# Reading a Nanobody Interface on a DUF2283 Protein, One Replacement at a Time

The target was a DUF2283 domain-containing protein from the bacterium Nonomuraea; the sequence used may be one domain of a longer protein. DUF stands for "domain of unknown function". The binder was a nanobody, a single antibody domain that usually reaches its target through three loops, CDR1, CDR2 and CDR3. Residues are numbered sequentially along each chain, not by an antibody scheme.

Target sequence: MSFPRTAGCPSWCAEPHQEPGRPHFANLDLVEHLDDSDCLVEVNVQQFDGRGVVLVLFTDRDGEISRVEMSQEAAGVVGYILREFDRRGAKEFGHLLFEAAQLLEVTQ

Starting nanobody: QVQLQESGGGLVQAGGSLRLSCTVSGRNFYSVAMGWFRQAAGKGREFVAAMHWAEGYTYHTDSVKGRFTISKDSAKNTMYLQMNSLKPEDTAVYYCAHTRGPWRNIRGGKGDNWGQGTQVTVSS

Structure prediction before any mutation:
């Protein structure tokens, strides 16, 4: 069961918009096969005022979160490249980046 | 491996306030989303509020919106529920949960790990 959606949201949006001015947002998934199981990589999509970004959130061993914004184009290119690697973590990350870029492309 | 511990429950008069805490520990304990649920005696467990951990997006069910506020302290790996203007119908055991799955599904009770619960009793 997903959160209620507001009229006009992209189909992928999971931000409930209980407050005005919130960007559209969706968490796609975590990258599960990292070399360091104590770290997390999360791939998300965000769109505000028609402009979308792919958000990559890195959580280190100390719980510190680093936020990297990628353009739709950059995420698509990097995702395409990483999908070709024969390494599960890199391949999974690549698929998520590419999926994020495609979601933004379709809704823009 | 993930462990959640609630605290801060107690007895309070109607109109009063209480703050619940949920501390997360263990290996791979970082969450995509965390949420609060409650279960009144003789009733099913119901969703109260949730937040996306990294970005801080929140959602509150209608019955508590404006009265309860979910928040976090990332340095302590602790989620809070500030409960104001308490009513007798808020009496319940409150549970916290977390997920490493999609944040949009936390409302459906799809938490990966759950706390033991803390009792909140609101007297009239």
């Amino acid at each position: 069961m997903s959160f209620p959606r507001t009229a006009g949201c992209p189909s992928w949006c999971a931000e409930p918009h209980q407050e005005p001015g919130r960007p559209h947002f969706a968490n796609l998934d975590l990258v599960e096969h990292l070399d360091d199981s104590d770290c997390l990589v999360e791939v998300n999509v965000q769109q505000f005022d028609g402009r979308g970004v792919v958000l990559v959130l890195f959580t280190d061993r100390d719980g510190e979160i680093s936020r990297v914004e990628m353009s739709q184009e950059a995420a698509g290119v990097v995702g395409y490249i990483l999908r070709e690697f024969d390494r599960r973590g890199a391949k999974e990350f690549g698929h998520l980046l590419f999926e994020a870029a495609q979601l933004l492309e379709v809704t823009q | 491996q993930v462990q959640l511990q609630e605290s801060g429950g107690g007895l309070v008069q109607a109109g009063g306030s209480l703050r619940l805490s949920c501390t997360v520990s263990g290996r791979n304990f970082y969450s995509v989303a965390m949420g609060w649920f409650r279960q009144a005696a003789g009733k099913g467990r119901e969703f109260v509020a949730a937040m996306h951990w990294a970005e801080g997006y929140t959602y509150h069910t209608d019955s508590v919106k404006g009265r309860f506020t979910i928040s976090k302290d990332s340095a302590k790996n602790t989620m809070y529920l500030q409960m104001n203007s308490l009513k007798p119908e808020d009496t319940a055991v409150y549970y916290c949960a977390h997920t490493r799955g999609p944040w949009r599904n936390i409302r459906g009770g799809k938490g990966d790990n759950w706390g033991q619960g803390t009792q909140v009793t609101v007297s009239s």

The site lay mostly on the target's strands. Greasy residues (F25, L30, L40, L55, L57, I65) ran through it, interspersed with charged and polar ones (E42, N44, Q46, R67). Loops at its edges added A14, E15 and P16 on one side and D38, R61 and D62 on others. In the starting design, the binder's CDR1 met the target's L30, L40 and E42, CDR2 covered F25, Q46 and R67, and CDR3 reached A14, N27 and L30.

Nothing here was measured in a laboratory: the structures were computed, and each effect was judged by how a structure prediction model rated the interface. Each mutant was built on the working design, meaning the best found up to that point, and was compared with it.

## 1. G101S and W103M, CDR3

This mutant carried two replacements in CDR3. The binder's G101 had only grazed the target's N27. W103 had done more: its ring packed against F3 and P16, its side chain hydrogen-bonded to the backbone of A14, and its own backbone hydrogen-bonded to N27.

The double mutant was predicted to improve binding, and both replacements entered the working design. M103 kept the backbone hydrogen bond to N27 and now packed against that residue, while S101 lightly touched L30. Elsewhere, the binder's Y30 exchanged its packing on L40 for contacts with D62, including a hydrogen bond to that residue's backbone. The bulky tryptophan may have been a poor fit, but with two changes made together, neither could be credited.

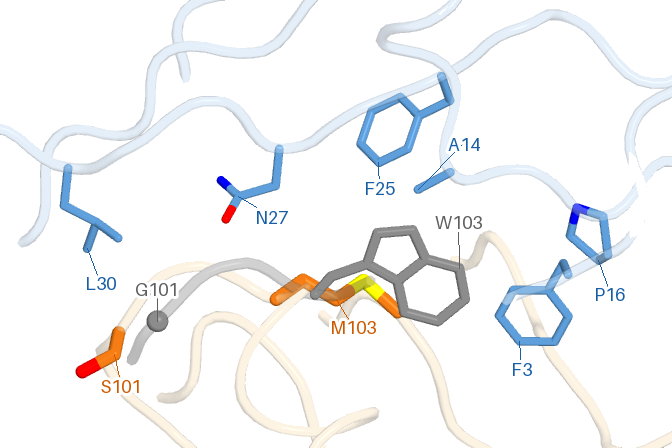
Close-up of W103M and G101S, with the old side chains in gray, the new ones in orange and the target's F3, A14, P16, F25, N27 and L30 in blue. Each close-up shows one of several predicted models, with close polar atoms joined by dashes; the discussion ignores those that don't recur across predictions.

## 2. S101G, CDR3

This replacement returned position 101 to glycine and left M103 in place. The serine had made only slight contact with the target's L30.

The calculation strongly favored the mutant, which became the working design. It now differed from the starting nanobody by W103M alone, so the comparison separated the earlier pair: methionine at 103 accounted for the gain, and serine at 101 had held it back. G101 touched L30 as lightly as the serine had, so the contacts did not explain the size of the effect. One inference is that a polar hydroxyl was unwelcome beside a greasy leucine.

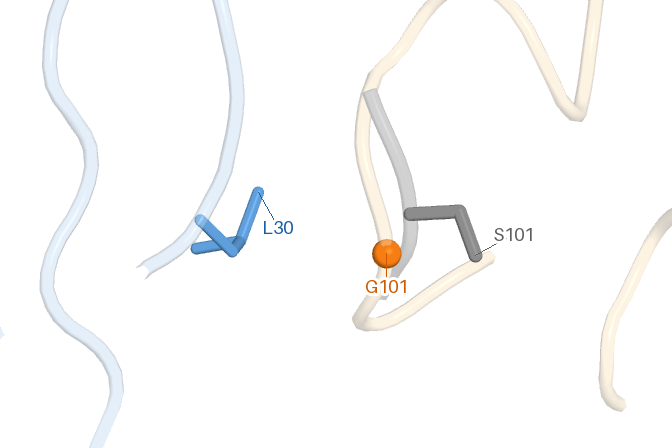
Close-up of S101G, with the target's L30 drawn.

## 3. A54V and R107Y, CDR2 and CDR3

Here a CDR2 replacement was paired with one in CDR3. The binder's A54 sat lightly against the target's L57 and I65, and R107 packed against F3.

The pair was predicted to destabilize the complex by a wide margin, so neither replacement was kept. V54 made fuller contact with L57 and I65, yet Y107 held no steady contact with the target, and Y30 lost its contacts with D62. Valine's extra bulk may have crowded the site, but the loss of R107 was just as much a candidate, and the mutant could not separate them.

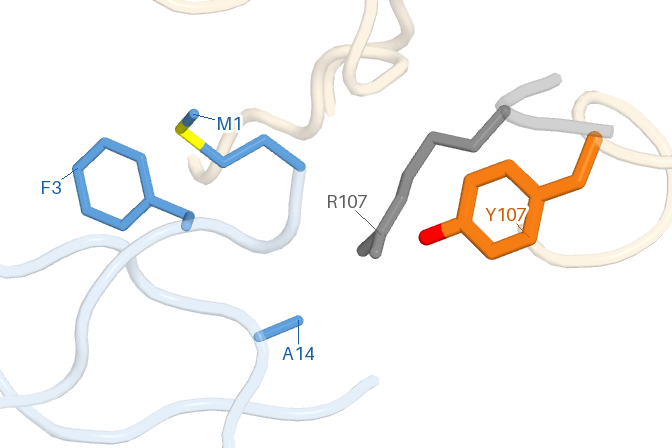
Close-up of R107Y, with the target's M1, F3 and A14 drawn.

## 4. E55G, CDR2

The binder's E55 packed against the target's L55 and formed a salt bridge with R67. Glycine took its place.

The mutant ranked far worse, and E55 was retained. The model no longer placed this part of the interface with confidence, so no new contacts could be read. The likely reason is charge: glycine has no side chain with which to answer the positive R67.

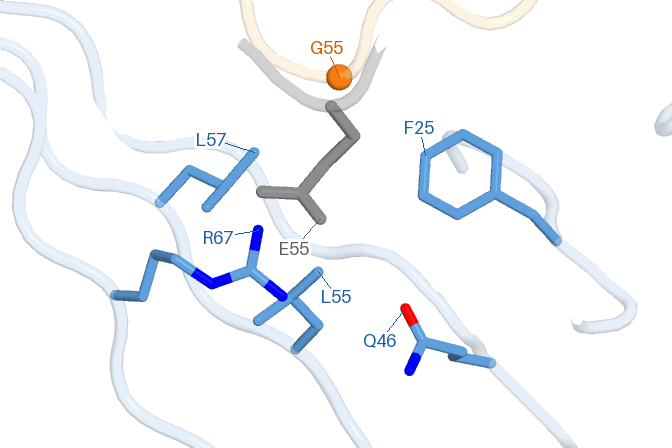
Close-up of E55G, with the target's F25, Q46, L55, L57 and R67 drawn.

## 5. H52K, CDR2

H52 lay near the middle of the binding surface, packing against the target's F25 and hydrogen-bonding to E42. The replacement was lysine.

A large loss was predicted, and the working design kept its histidine. The lysine could not be placed reliably. Its positive charge might in principle have suited E42, so the more probable cost was the loss of an aromatic ring against F25.

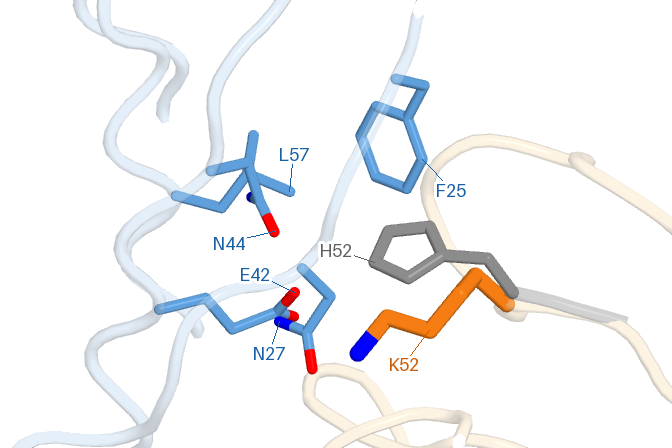
Close-up of H52K, with the mutant laid onto the earlier design's pose and the target's F25, N27, E42, N44 and L57 drawn.

## 6. V32K, CDR1

V32, in the binder's CDR1, packed against the target's L30 and the side chain of E42. Here too the replacement was lysine.

The calculation disfavored this mutant heavily, and V32 stayed. No trustworthy arrangement emerged for the new residue. Although E42 offered a negative charge nearby, placing a long, charged chain against greasy L30 was probably unfavorable.

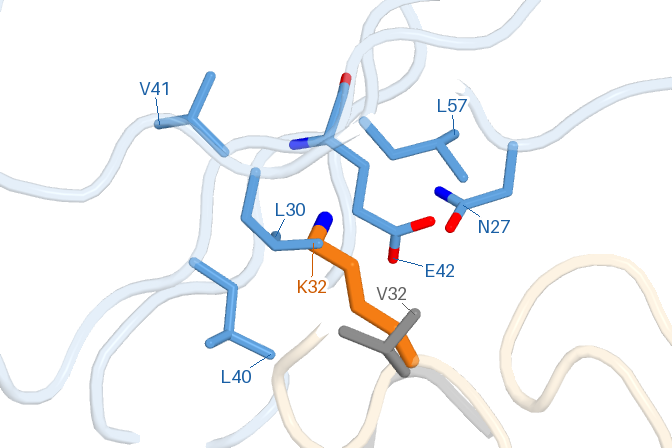
Close-up of V32K, with the mutant laid onto the earlier design's pose and the target's N27, L30, L40, V41, E42 and L57 drawn.

## 7. Y30F and G56V, CDR1 and CDR2

Two loops changed in this mutant. The side chain of the binder's Y30 hydrogen-bonded to the backbone of the target's D62 and packed on D62 and G63. G56, in CDR2, merely brushed R22.

Binding was predicted to be badly impaired, and the working design was left alone. F30 packed on L40 instead, V56 gained a backbone hydrogen bond to R22, and the binder's Y59 lost its packing on A14 and E15. Phenylalanine lacks the hydroxyl needed for the old bond to D62, but the added bulk at position 56 could equally have been responsible.

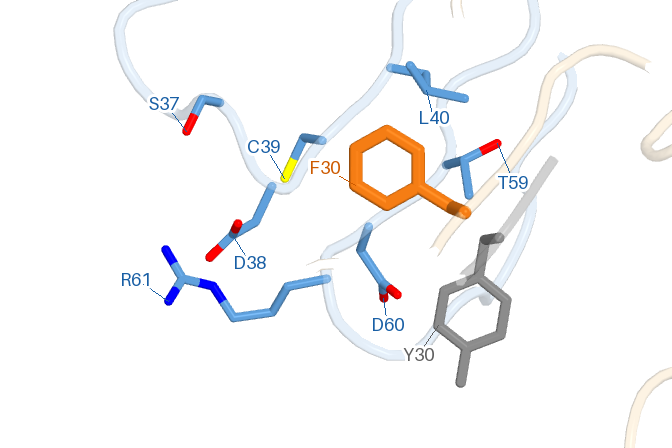
Close-up of Y30F, with the target's S37, D38, C39, L40, T59, D60 and R61 drawn.

## 8. R100H, CDR3

The side chain of the binder's R100 hydrogen-bonded to the backbone of the target's S37 and D38 and packed against L40. Histidine replaced it.

This mutant ranked worse, by a clear but not extreme step, and arginine was kept. H100 only skimmed L30 and L40, and the binder's N28 lost its hydrogen bond to D38. The shorter histidine side chain probably could not span the same distance.

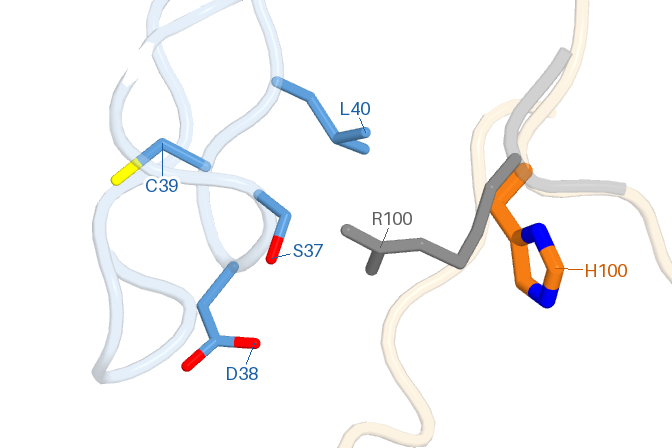
Close-up of R100H, with the target's S37, D38, C39 and L40 drawn.

## 9. Y57V and P102H, CDR2 and CDR3

The binder's Y57 packed across the target's E15, R22, P23 and F25 and hydrogen-bonded to Q46. P102, in CDR3, packed on D29 and L30. Both were replaced at once.

The complex was predicted to be strongly destabilized, and both original residues remained. Neither new side chain was positioned with any certainty. Valine is smaller than tyrosine and histidine is more polar than proline, so either change might have done the damage, or both.

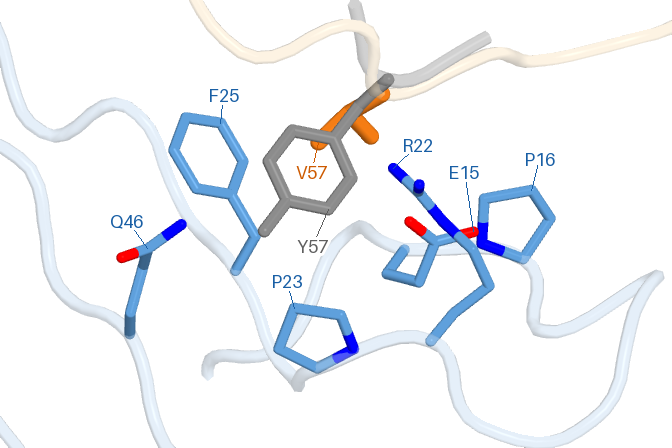
Close-up of Y57V, with the target's E15, P16, R22, P23, F25 and Q46 drawn.

## 10. Y57G, CDR2

This mutant changed position 57 alone, exchanging the same tyrosine, with its contacts to E15, R22, P23, F25 and Q46, for glycine.

Binding was predicted to be impaired, though not drastically, and Y57 stayed in the working design. G57 did little more than brush E15 and R22. The binder's E55 partly compensated, gaining hydrogen bonds to Q46 and, through its backbone, to R22. With no side chain, glycine probably left P23 and F25 uncovered.

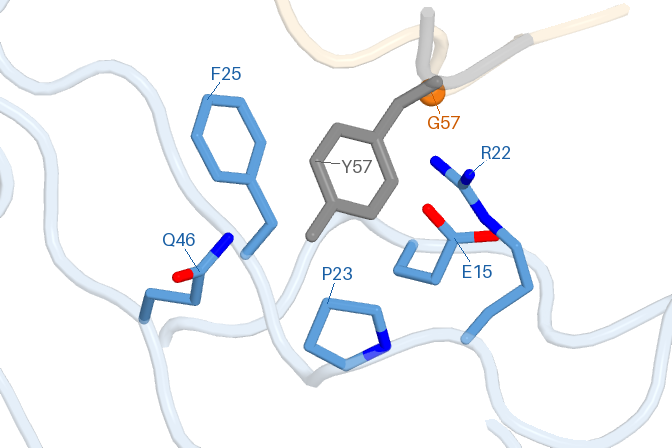
Close-up of Y57G, with the target's E15, R22, P23, F25 and Q46 drawn.

## 11. Y59F, CDR2

Y59, near the end of the binder's CDR2, packed against the target's F3, A14, E15 and P16. Phenylalanine differs from it only by lacking the hydroxyl.

The mutant ranked level with the working design, which therefore kept its tyrosine. F59 packed steadily on E15 alone, yet the narrower contact carried no predicted penalty. The hydroxyl appeared dispensable, which fits its having made no hydrogen bond to the target beforehand.

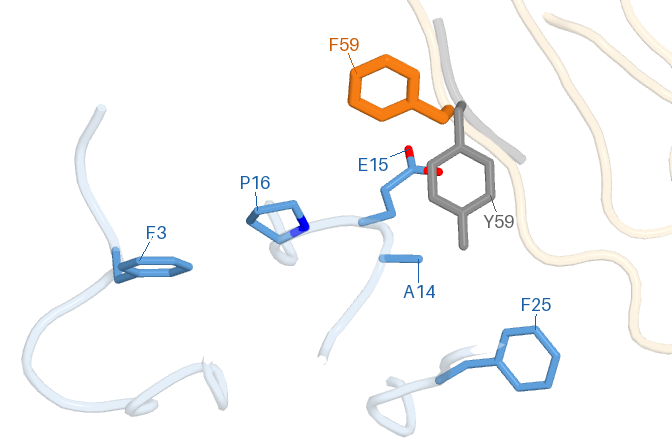
Close-up of Y59F, with the target's F3, A14, E15, P16 and F25 drawn.

## 12. S31T, CDR1

The binder's S31 only grazed the target's L40. Threonine keeps the hydroxyl and adds a methyl group.

The replacement was predicted to stabilize the complex, and T31 joined M103 in the working design. Its own touch on L40 remained light. Around it, Y30 now packed on L40 and R61 but gave up its hydrogen bond to D62, N28 lost its contacts with D38, and E55 gained a hydrogen bond to Q46. The added methyl may have suited the greasy L40, although this mixture of gains and losses did not settle the cause.

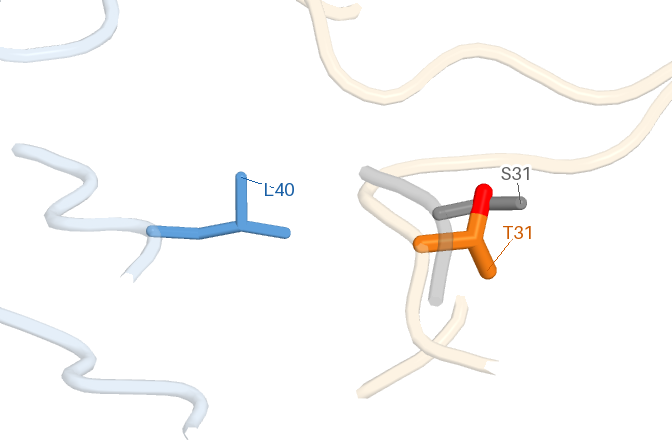
Close-up of S31T, with the target's L40 drawn.

## 13. T58S and Y59R, CDR2

These neighboring replacements were made together. The binder's T58 lightly touched the target's E15, while Y59 packed on A14 and E15.

The pair ranked far worse, and neither was carried forward. S58 lost its slight contact, whereas the side chain of R59 hydrogen-bonded to the backbone of A14. Y30 and A54 also gained hydrogen bonds, to the backbone of D38 and to R67. The contacts therefore failed to explain the drop. Exchanging an aromatic ring for a charge at 59 may have contributed, but the change at 58 clouded the matter.

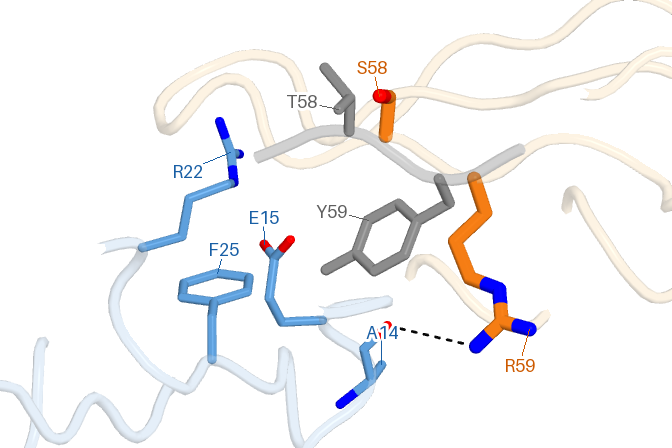
Close-up of Y59R and T58S, with the target's A14, E15, R22 and F25 drawn.

## 14. F29L, CDR1

F29 sat at the edge of the interface, where it lightly touched the target's R61, D62 and G63. Leucine replaced it.

The calculation disfavored the mutant to a moderate degree, so F29 was retained. L29 touched only R61. E55 lost its hydrogen bond to Q46, while the backbone of A54 gained one to R67. Leucine, being smaller and without a ring, probably filled the space less well.

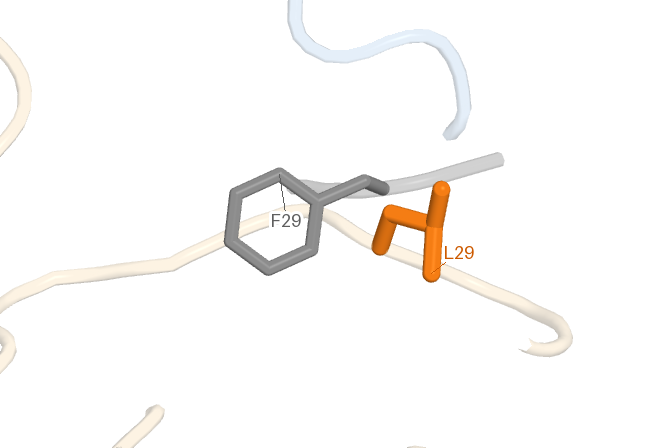
Close-up of F29L, with no target residue close enough to be drawn.

## 15. H52N, CDR2

Position 52 was changed again, this time to asparagine. The binder's H52 still packed on the target's F25 and hydrogen-bonded to E42.

A severe loss was predicted, and histidine stayed. The new residue had no dependable placement. Asparagine can form hydrogen bonds but has no aromatic ring, so the missing ring against F25 was again the likelier explanation.

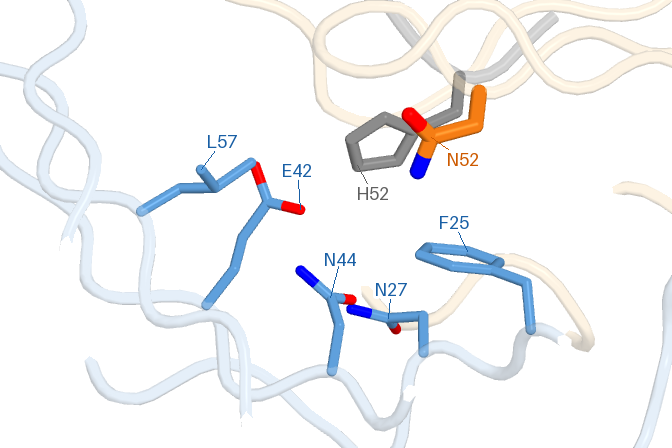
Close-up of H52N, with the target's F25, N27, E42, N44 and L57 drawn.

## 16. Y57K, CDR2

In the working design, Y57 packed on the target's P23 and F25 and hydrogen-bonded to Q46. Lysine was substituted.

The mutant was predicted to bind far less well, and tyrosine was kept. The model gave no reliable position for K57. A positive charge so near the target's R22, itself positive, was probably unwelcome.

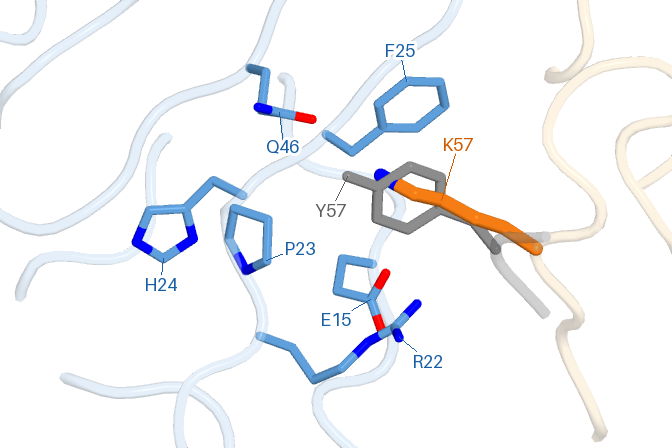
Close-up of Y57K, with the target's E15, R22, P23, H24, F25 and Q46 drawn.

## 17. Y57E, CDR2

The same tyrosine, with the same contacts to P23, F25 and Q46, was exchanged for glutamate, which is negatively charged.

No real change was predicted, and the working design kept Y57. E57 still packed on F25, though it lost the steady contacts with P23 and Q46. Its negative charge would not have clashed with R22, which may be why it was tolerated.

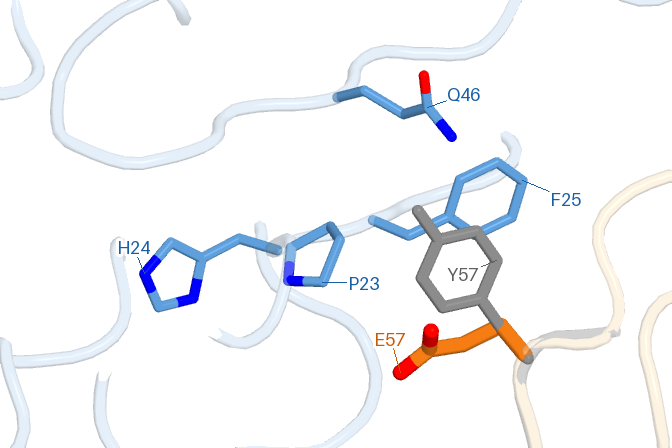
Close-up of Y57E, with the target's P23, H24, F25 and Q46 drawn.

## The best design

The best-ranked design was the one reached with S31T. It differed from the starting nanobody by two replacements, S31T and W103M, and ranked far better than that start. The model was moderately confident in its interface.

Best design: QVQLQESGGGLVQAGGSLRLSCTVSGRNFYTVAMGWFRQAAGKGREFVAAMHWAEGYTYHTDSVKGRFTISKDSAKNTMYLQMNSLKPEDTAVYYCAHTRGPMRNIRGGKGDNWGQGTQVTVSS

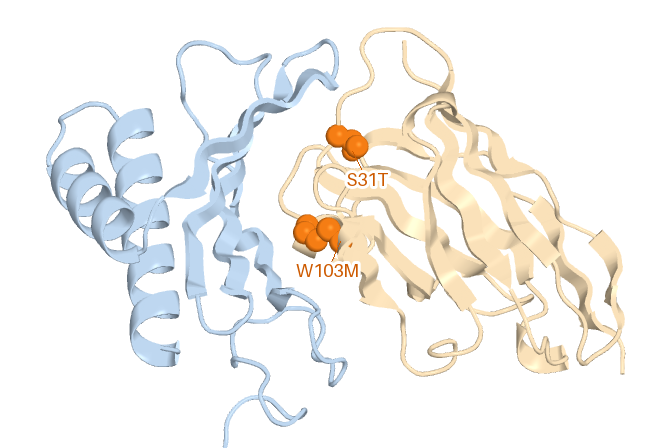
The whole final complex, with the target in pale blue, the binder in pale orange and the side chains that differ from the start shown as orange spheres.

## What this target wants from a binder

The predictions favored a CDR2 that matched the target's F25, E42 and R67. Position 52 called for histidine: lysine and asparagine both failed badly, which suggests that polarity without an aromatic ring was not enough. At 55, a negative charge facing R67 was favored, though only glycine was tested against it. Position 57 needed a side chain that could cover F25. Tyrosine and glutamate ranked alike, glycine was worse and lysine much worse, so the hydrogen bond to Q46 seemed optional and a positive charge was best avoided.

Position 59 accepted tyrosine or phenylalanine. Arginine there was disfavored only in company with T58S, so that warning is weaker.

In CDR1, a small greasy residue at 32 suited the target's L30, and lysine was to be avoided. Threonine at 31 and phenylalanine at 29 were favored over the alternatives tried. Y30 packed on L40 and R61 in the best design, but its only replacement came paired with G56V, so its importance remained unproven.

In CDR3, methionine at 103 was favored over tryptophan, and glycine at 101 over serine. Arginine at 100 outranked histidine, though this was tested before S31T was added. P102, packed on D29 and L30, was changed only alongside Y57. R104 bonded to the backbone of L28 and paired its charge with D29, but was never varied. The failure of A54V with R107Y likewise left both positions open.

The broader lesson is that contact lists alone were a poor guide. Some mutants kept or gained contacts and still ranked worse, while Y59F lost several at no predicted cost. Matching charge, size and aromatic character to the facing target residue was the more useful habit, and changing one position at a time made the result readable.